The target was a RICIN domain-containing protein from Streptomyces. Its binding site consisted mostly of loops, where two neighboring aromatic residues sat among small and polar side chains. The binder was a nanobody (VHH), numbered here sequentially along its chain rather than by an antibody scheme.

Target sequence: MQHGRTRQRSRHRRPRRQLNRNSAKCADVWYASTADGAAVNSGNCNAGANQQWVPTAVGSNYELVNVNSGKCLQISGASTADGAVAVQSTCTGASHQLWTKTAVIGGYVTFTNINSGKCLEVAGASTANGAALDQASCSAGTNQQWMIV

Starting nanobody sequence: QVQLVESGGGLVQAGGSLRLSCAASGRTSSIYVTGWFRQAPGKEREFVAAIVWSNGLTYYADSVKGRFTISRDNAKNTVYLQMNSLKPEDTAVYYCAAAPEGKYGPNPGGFDYWGQGTQVTVSS

The two are predicted to dock like this:
Amino acid sequence: MQHGRTRQRSRHRRPRRQLNRNSAKCADVWYASTADGAAVNSGNCNAGANQQWVPTAVGSNYELVNVNSGKCLQISGASTADGAVAVQSTCTGASHQLWTKTAVIGGYVTFTNINSGKCLEVAGASTANGAALDQASCSAGTNQQWMIV
Amino acid sequence: QVQLVESGGGLVQAGGSLRLSCAASGRTSSIYVTGWFRQAPGKEREFVAAIVWSNGLTYYADSVKGRFTISRDNAKNTVYLQMNSLKPEDTAVYYCAAAPEGKYGPNPGGFDYWGQGTQVTVSS
Repeated sequence: MQHGRTRQRSRHRRPRRQLNRNSAKCADVWYASTADGAAVNSGNCNAGANQQWVPTAVGSNYELVNVNSGKCLQISGASTADGAVAVQSTCTGASHQLWTKTAVIGGYVTFTNINSGKCLEVAGASTANGAALDQASCSAGTNQQWMIV
Repeated sequence: QVQLVESGGGLVQAGGSLRLSCAASGRTSSIYVTGWFRQAPGKEREFVAAIVWSNGLTYYADSVKGRFTISRDNAKNTVYLQMNSLKPEDTAVYYCAAAPEGKYGPNPGGFDYWGQGTQVTVSS
């Protein structure tokens, strides 16, 4: 018979999902793909490693590293355009894979892409499961605000 | 090449249940994900559910979550969609689709192989 104490104190095992303020959905590498270029979408939050992201400091900036694939969140093609989609890709240290994290009220943050100066968002403030993540000019919109949960 | 054959559609009263089947044949080792889409007259084809073959991870459209269950029988290369608590707005042609591992998201364009569809009609 096991006489277990509570094992609730794991310093390195807490979930690291990026919850969107507007939709209450999580940044998700869709279908748990490990491929370069795989889409990152807004998905109903779950326990999957494909929804877990480790912010890793690179100087004063961050990489967002997917736990399932070990790959970095980036803006596809290093685009600077509004509406350019977020994907995962092999980490290279390139500016379109680097983000500035800025606190906003309520425990949320914005992520600003170093290459474009634009903010990570759920496209069009959609609340739908499967909506694209993209970049757009930074605004006060809650679809551009994220919390680690 | 992969072939997909749907079955199990039909006429059912609101509140009822149906189970759709999608049997895969051919080069089934290339399949990474199988999904269900539906199309009502005059509407675009919309995502319903998907299951990843290797790990069983499932995805659902918000409109069907809690009512529909996608599952897979590995031995038969068959994916099922159990549809419970059916509503008249679930009336559509249901399509099975499959894809190898890729970079596309949930949209229909991310799927390479399609069945011919099976009609589901939910009467009020």

Structures and outcomes were all computed, with each effect judged from the modelled interface and nothing measured in a laboratory. Each trial made substitutions in the parent, meaning the best design so far, and was compared with it.

In the starting model, the nanobody's three binding loops (CDR1, CDR2 and CDR3) met around target Y31. To one side, nanobody framework residues Y60 and D62 made polar contacts, including a salt bridge from D62 to target K25.

## Trial 1

P106->I replaced a CDR3 proline that packed against target W30 and G130. Predicted affinity fell, and the variant could not be placed reliably on the target. Isoleucine is also nonpolar, so the loss may have reflected its branched shape or the removal of proline's restraint on the loop backbone.

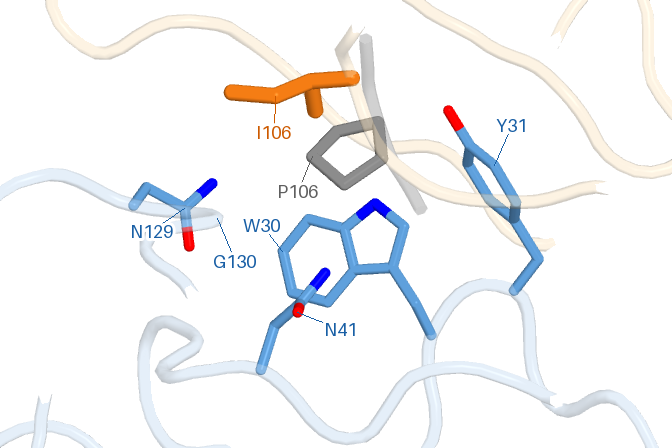
P106->I near target W30 and G130, with the old side chain in gray, the new one in orange and target residues in blue. Dashes in these pictures mark polar contacts in a single prediction; the discussion ignores those that don't recur across predictions.

## Trial 2

Y104->G + P106->V altered CDR3 in two places. Y104 had only grazed target Y31 and A39, while P106 rested on target W30 and G130. The result was a predicted loss, with no dependable model of the complex. Adding a glycine and removing a proline could both have loosened the loop, but their effects were not separated.

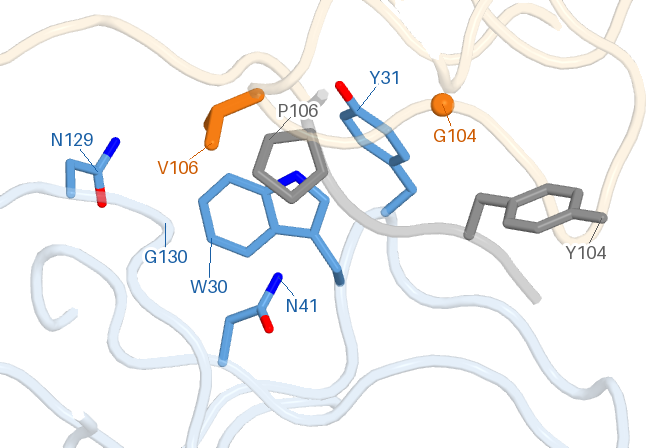
Y104->G + P106->V, with target W30, Y31 and G130.

## Trial 3

Y59->P + K103->R changed CDR2 and CDR3. Y59 had hydrogen-bonded to target D28, N50 and the Y31 backbone, and packed against target D28, W30 and Y31. K103 lay against target G37 and shared a backbone hydrogen bond with target A39.

Computed binding went down, and the new contacts were uncertain. Proline lacks both the ring and the hydroxyl of tyrosine, which made it the likelier cause, although the arginine may have contributed.

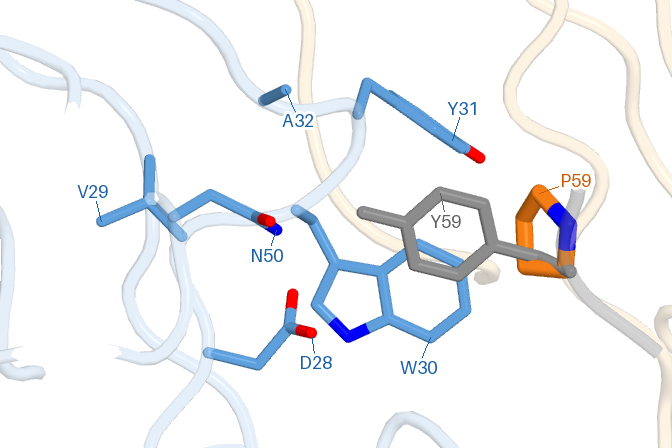
Y59->P, with target D28, W30, Y31 and N50.

## Trial 4

F111->Q exchanged a CDR3 phenylalanine that packed against target Y31 for a polar residue. The substitution was predicted to destabilize the complex and left its geometry unresolved. A flexible amide was probably a poor replacement for a flat, nonpolar surface beside the target's ring.

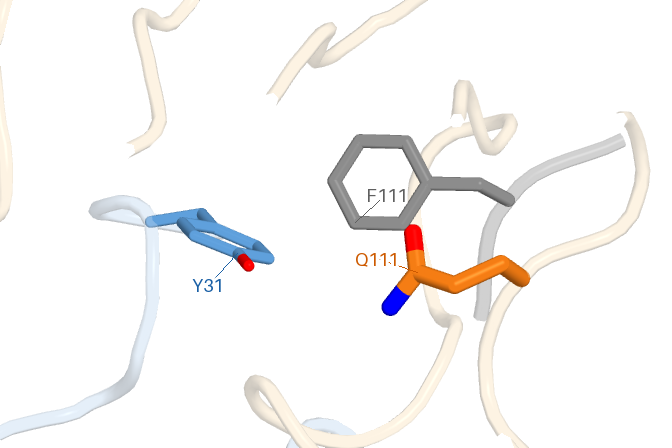
F111->Q beside target Y31.

## Trial 5

A50->S added a hydroxyl to a small CDR2 side chain that lay against target Y31. Predicted affinity fell sharply, and no trustworthy binding arrangement emerged. A hydroxyl enclosed without a hydrogen-bond partner is costly, which could explain why so small a change mattered so much.

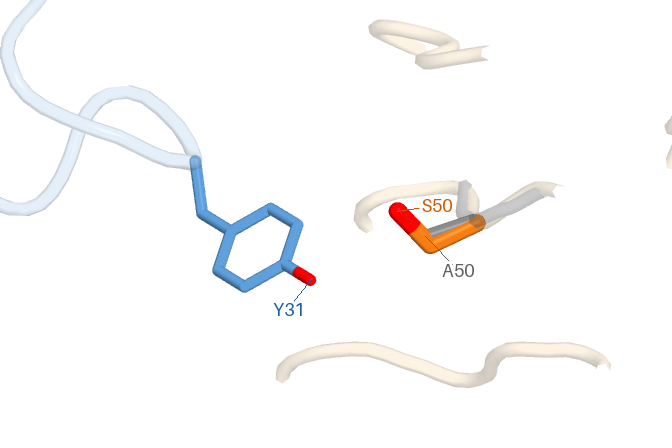
A50->S beside target Y31, with the variant laid onto the earlier design's pose.

## Trial 6

Y32->F + G105->I removed a hydroxyl from CDR1 and added bulk to CDR3. Nanobody Y32 had hydrogen-bonded to the backbone of target Y31 and A32, while G105 lightly touched target W30, Y31, A39 and N41.

The predicted effect was negative, and the variant's position on the target was unclear. Phenylalanine's side chain cannot form those hydrogen bonds, and isoleucine may have crowded the space around G105. Either could have accounted for the loss.

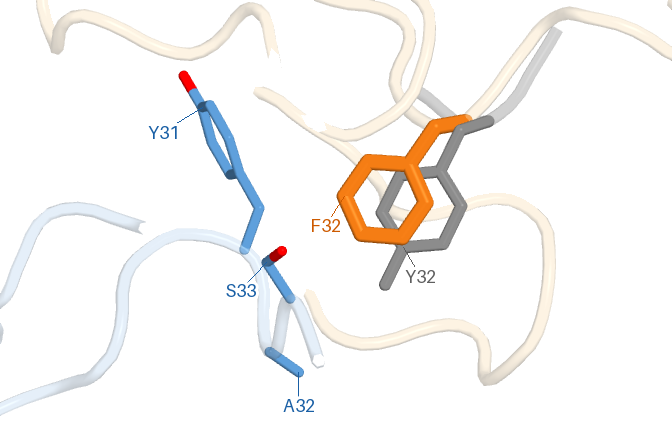
Y32->F, with target Y31, A32 and S33.

## Trial 7

E101->L + P106->Y involved two CDR3 contacts. E101 had hydrogen-bonded to both the side chain and backbone of target T34, and P106 packed on target W30 and G130. A large predicted loss followed, with no reliable structure to inspect. Leucine could not replace the glutamate's polar bonds, and tyrosine may have been too bulky for the proline's place, but neither was tested alone.

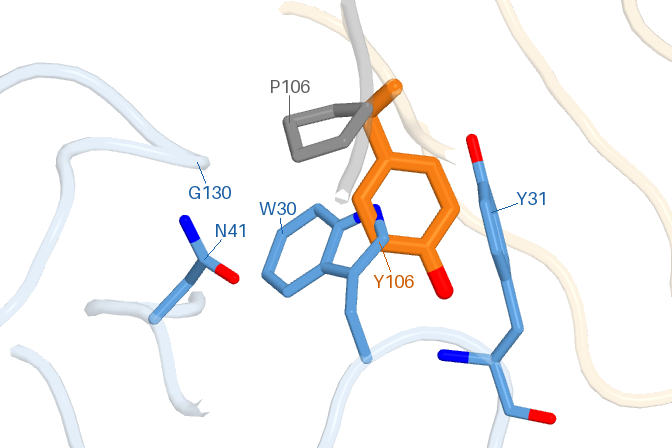
P106->Y near target W30 and G130, with the variant superimposed on the earlier design's pose.

## Trial 8

Y59->L + Y104->K replaced two tyrosines. Y59 had made its hydrogen bonds and ring contacts around target D28, W30, Y31 and N50, whereas Y104 only brushed target Y31 and A39. Computed binding went down, and the model did not settle on a credible complex. Leucine kept nonpolar bulk at position 59 but offered no side-chain hydrogen bonds. That was a plausible cause, though the lysine's share was unknown.

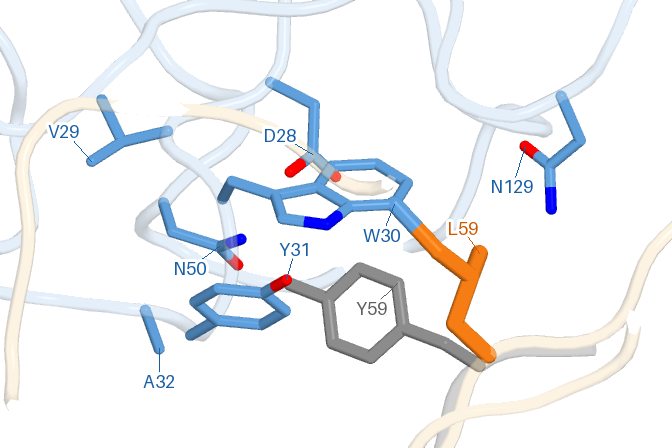
Y59->L, with target D28, W30, Y31 and N50.

## Trial 9

L57->R introduced a positive charge in CDR2, where leucine had made only faint contact with target A32, N46 and N50. Predicted affinity fell, and the arginine's contacts could not be established. The leucine's sparse contacts did not explain the result, though none of those neighbors offered an opposite charge.

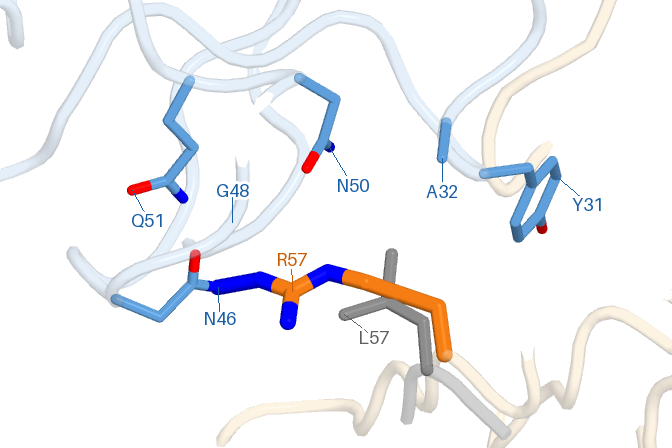
L57->R, with target A32, N46, G48 and N50.

## Trial 10

N55->M replaced a CDR2 asparagine that had just reached target A32. The substitution was predicted to stabilize the complex, and the variant became the parent. M55 packed against target A32, turning a marginal contact into a closer one. Its longer, flexible, nonpolar side chain probably suited the alanine's methyl group better than a short amide did.

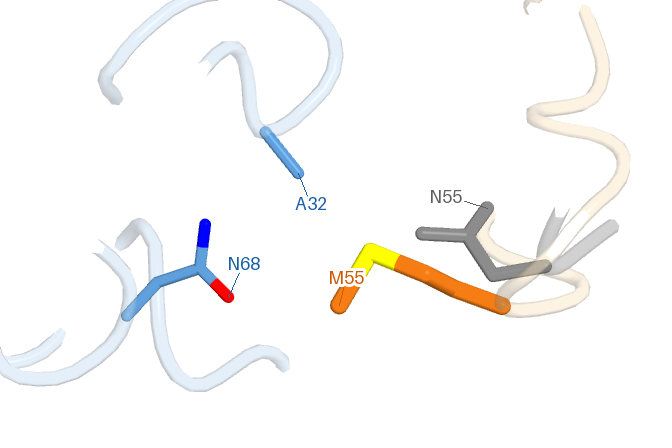
N55->M, with target A32 and N68.

## Trial 11

Y59->F, made in the new parent, removed only the hydroxyl from the tyrosine that bonded to target D28, N50 and the Y31 backbone. The predicted effect was strongly negative, and the variant had no well-defined placement. Because the ring remained and nothing else changed, this trial pointed to the hydroxyl's hydrogen bonds as a key part of the contact. Their absence also fitted the losses in trials 3 and 8.

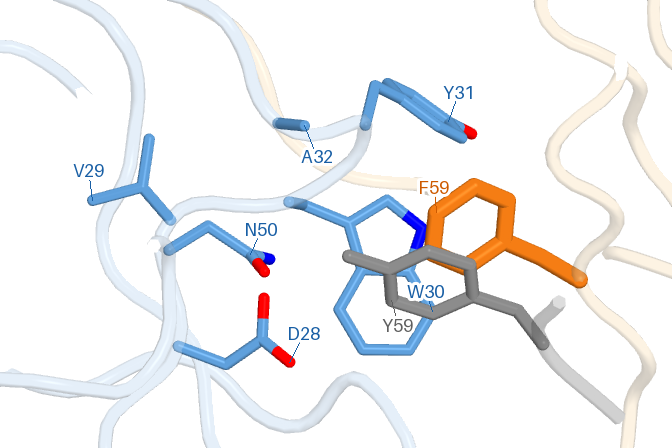
Y59->F, with target D28, W30, Y31 and N50.

## Trial 12

L57->H put a polar ring where leucine had skimmed target A32, N46, G48 and N50. Computed binding went down steeply, leaving no usable picture of the new contacts. Together with the arginine result, this suggested a preference for a nonpolar side chain here, although such light contacts did not account for the size of the loss.

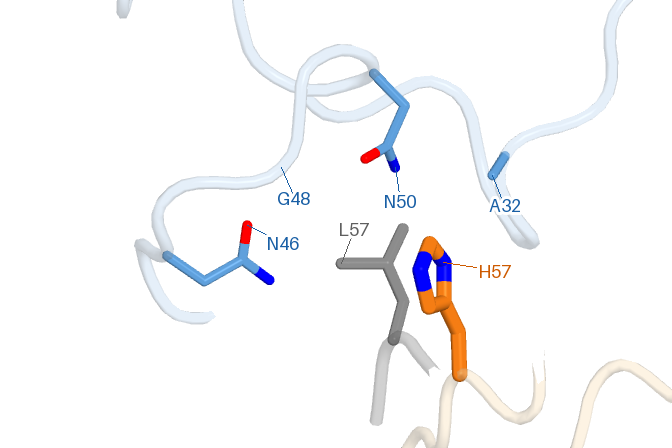
L57->H, with target A32, N46, G48 and N50.

## Trial 13

Y32->W enlarged the CDR1 aromatic residue, which in this parent packed on target Y31 and hydrogen-bonded to the backbone of target Y31 and A32. Predicted affinity rose, and W32 was carried forward alongside M55.

Tryptophan kept a hydrogen bond to the target Y31 backbone but lost the other two contacts. Elsewhere, nanobody L57 now packed against target G48. The gain may therefore have come from a subtle reseating of the nanobody. Unlike the phenylalanine in trial 6, tryptophan retained a side-chain hydrogen-bond donor.

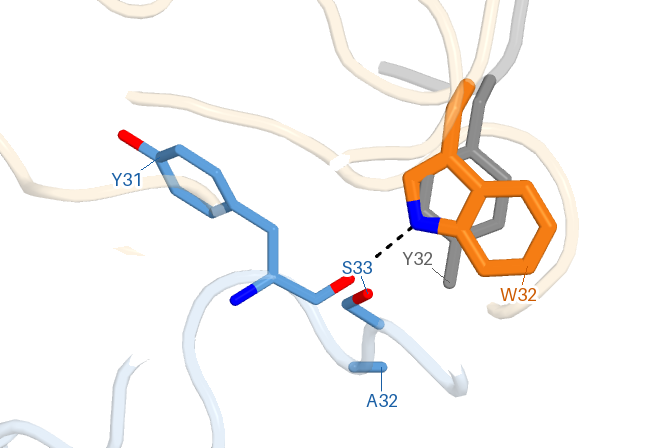
Y32->W, with target Y31, A32 and S33.

## Trial 14

A50->L enlarged the CDR2 side chain next to target Y31 while keeping it nonpolar. This gave a large predicted loss, and the complex could not be modelled with confidence. Leucine probably crowded the target's ring. With serine also disfavored, the position appeared to need both small size and nonpolar character.

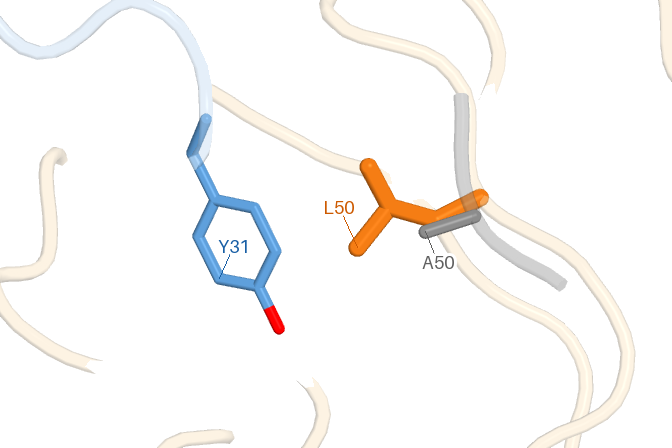
A50->L beside target Y31.

## Trial 15

L57->S + P106->R replaced the CDR2 leucine now resting on target G48 and the CDR3 proline against target W30 and G130. The pair was predicted to destabilize the complex greatly.

S57 made only slight contact with target N50. R106 hydrogen-bonded to target N41 and packed on target A132, in place of the proline's contacts. Nanobody V52 gained packing on target A32, while K103 lost its packing on target G37. The new contacts apparently did not make up for the lost packing or loop rigidity. The two substitutions were not separated, but other replacements at each position had given predicted losses on their own.

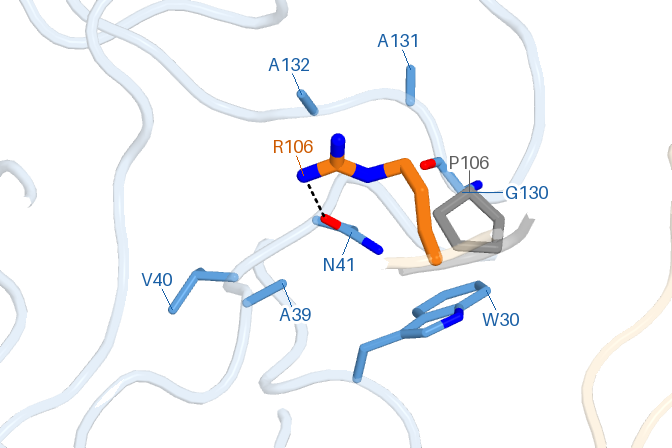
P106->R, with target W30, N41, G130 and A132.

## Trial 16

G102->K + P108->A changed two CDR3 residues. G102 had hydrogen-bonded through its backbone to target S33, and P108 had no persistent contact with the target. The pair produced a predicted gain, and both substitutions joined the parent.

K102 kept the backbone bond, and A108 likewise made no lasting contact. Nanobody Y104, however, gained a backbone-to-backbone hydrogen bond with target A39. An adjustment of the loop's shape was a plausible explanation, and neither substitution could be credited alone.

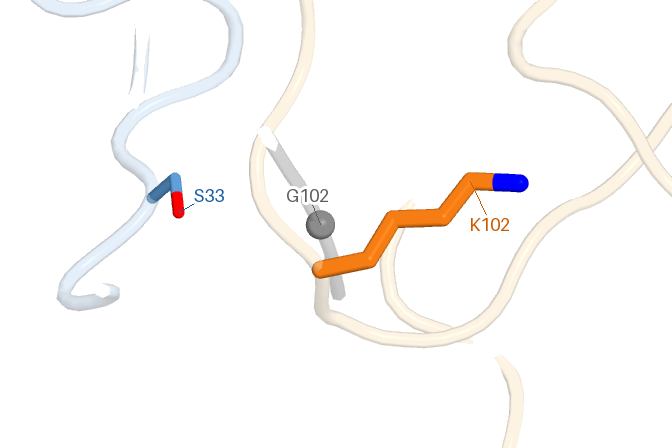
G102->K beside target S33.

## Trial 17

W32->Y + K103->L restored the original CDR1 tyrosine and removed a CDR3 lysine. W32 had hydrogen-bonded to the target Y31 backbone, while K103 packed along target G37 and A38. Predicted affinity fell markedly, and the variant's binding geometry was uncertain. The reversal may have undone the gain of trial 13, and branched leucine may have fitted less well than lysine's slender chain. Their shares remained unknown.

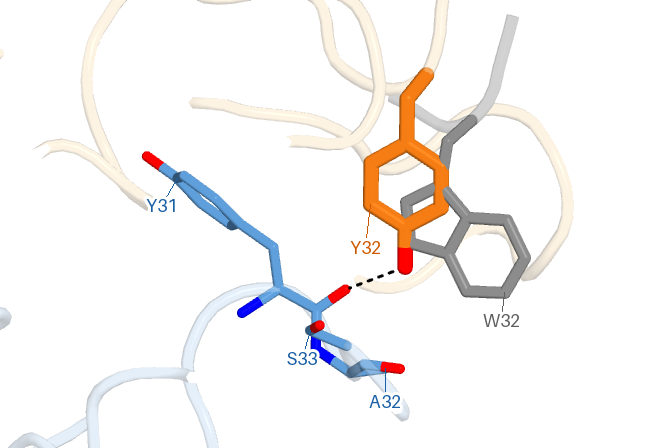
W32->Y, with target Y31, A32 and S33.

## Final design

The best design came from trial 16 and carried Y32->W + N55->M + G102->K + P108->A. Its predicted affinity was far higher than that of the starting nanobody, and its interface was modelled with confidence. In that model, M55 packed on target N68 as well as A32. Y104 lay against target W30, Y31 and S33, and P106 against target A132.

Final nanobody sequence: QVQLVESGGGLVQAGGSLRLSCAASGRTSSIWVTGWFRQAPGKEREFVAAIVWSMGLTYYADSVKGRFTISRDNAKNTVYLQMNSLKPEDTAVYYCAAAPEKKYGPNAGGFDYWGQGTQVTVSS

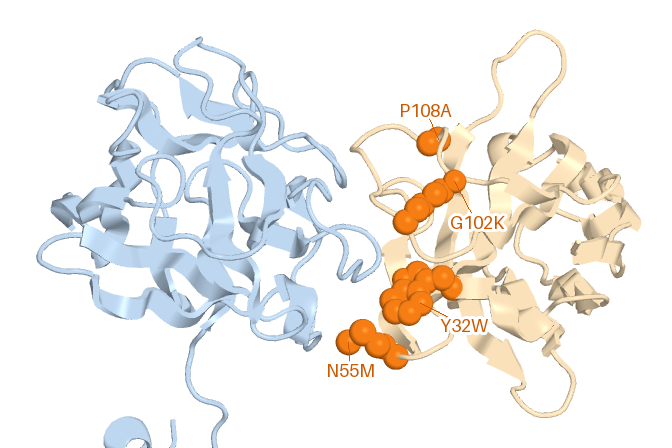
The whole final complex, with the target in pale blue, the nanobody in pale orange and side chains that differ from the start as orange spheres.

## What the predictions favored

The predictions favored a close, largely nonpolar enclosure of target Y31, formed by nanobody V33, A50, V52, Y59, Y104 and F111. Position 50 did best with a small nonpolar side chain and position 111 with an aromatic ring. Position 59 called for tyrosine, whose hydroxyl could bond to target D28 and N50. Position 32 favored tryptophan, a large ring able to donate a hydrogen bond to the target Y31 backbone. Nearby, nonpolar M55 and L57 suited target A32 and G48.

In CDR3, the predictions favored keeping P106 and preserving the backbone bonds to target S33 and A39, with K102 and A108 supported only as a pair. E101 against target T34, K103 along target G37 and A38, and the small G105 were retained, though they were changed only alongside other residues. The framework contacts from Y60 to target N129 and D62 to target K25 persisted but were untested.

The changes to avoid, by these predictions, were removing the Y59 hydroxyl, adding bulk or polarity at position 50, placing polar side chains at 57 or 111, and replacing P106.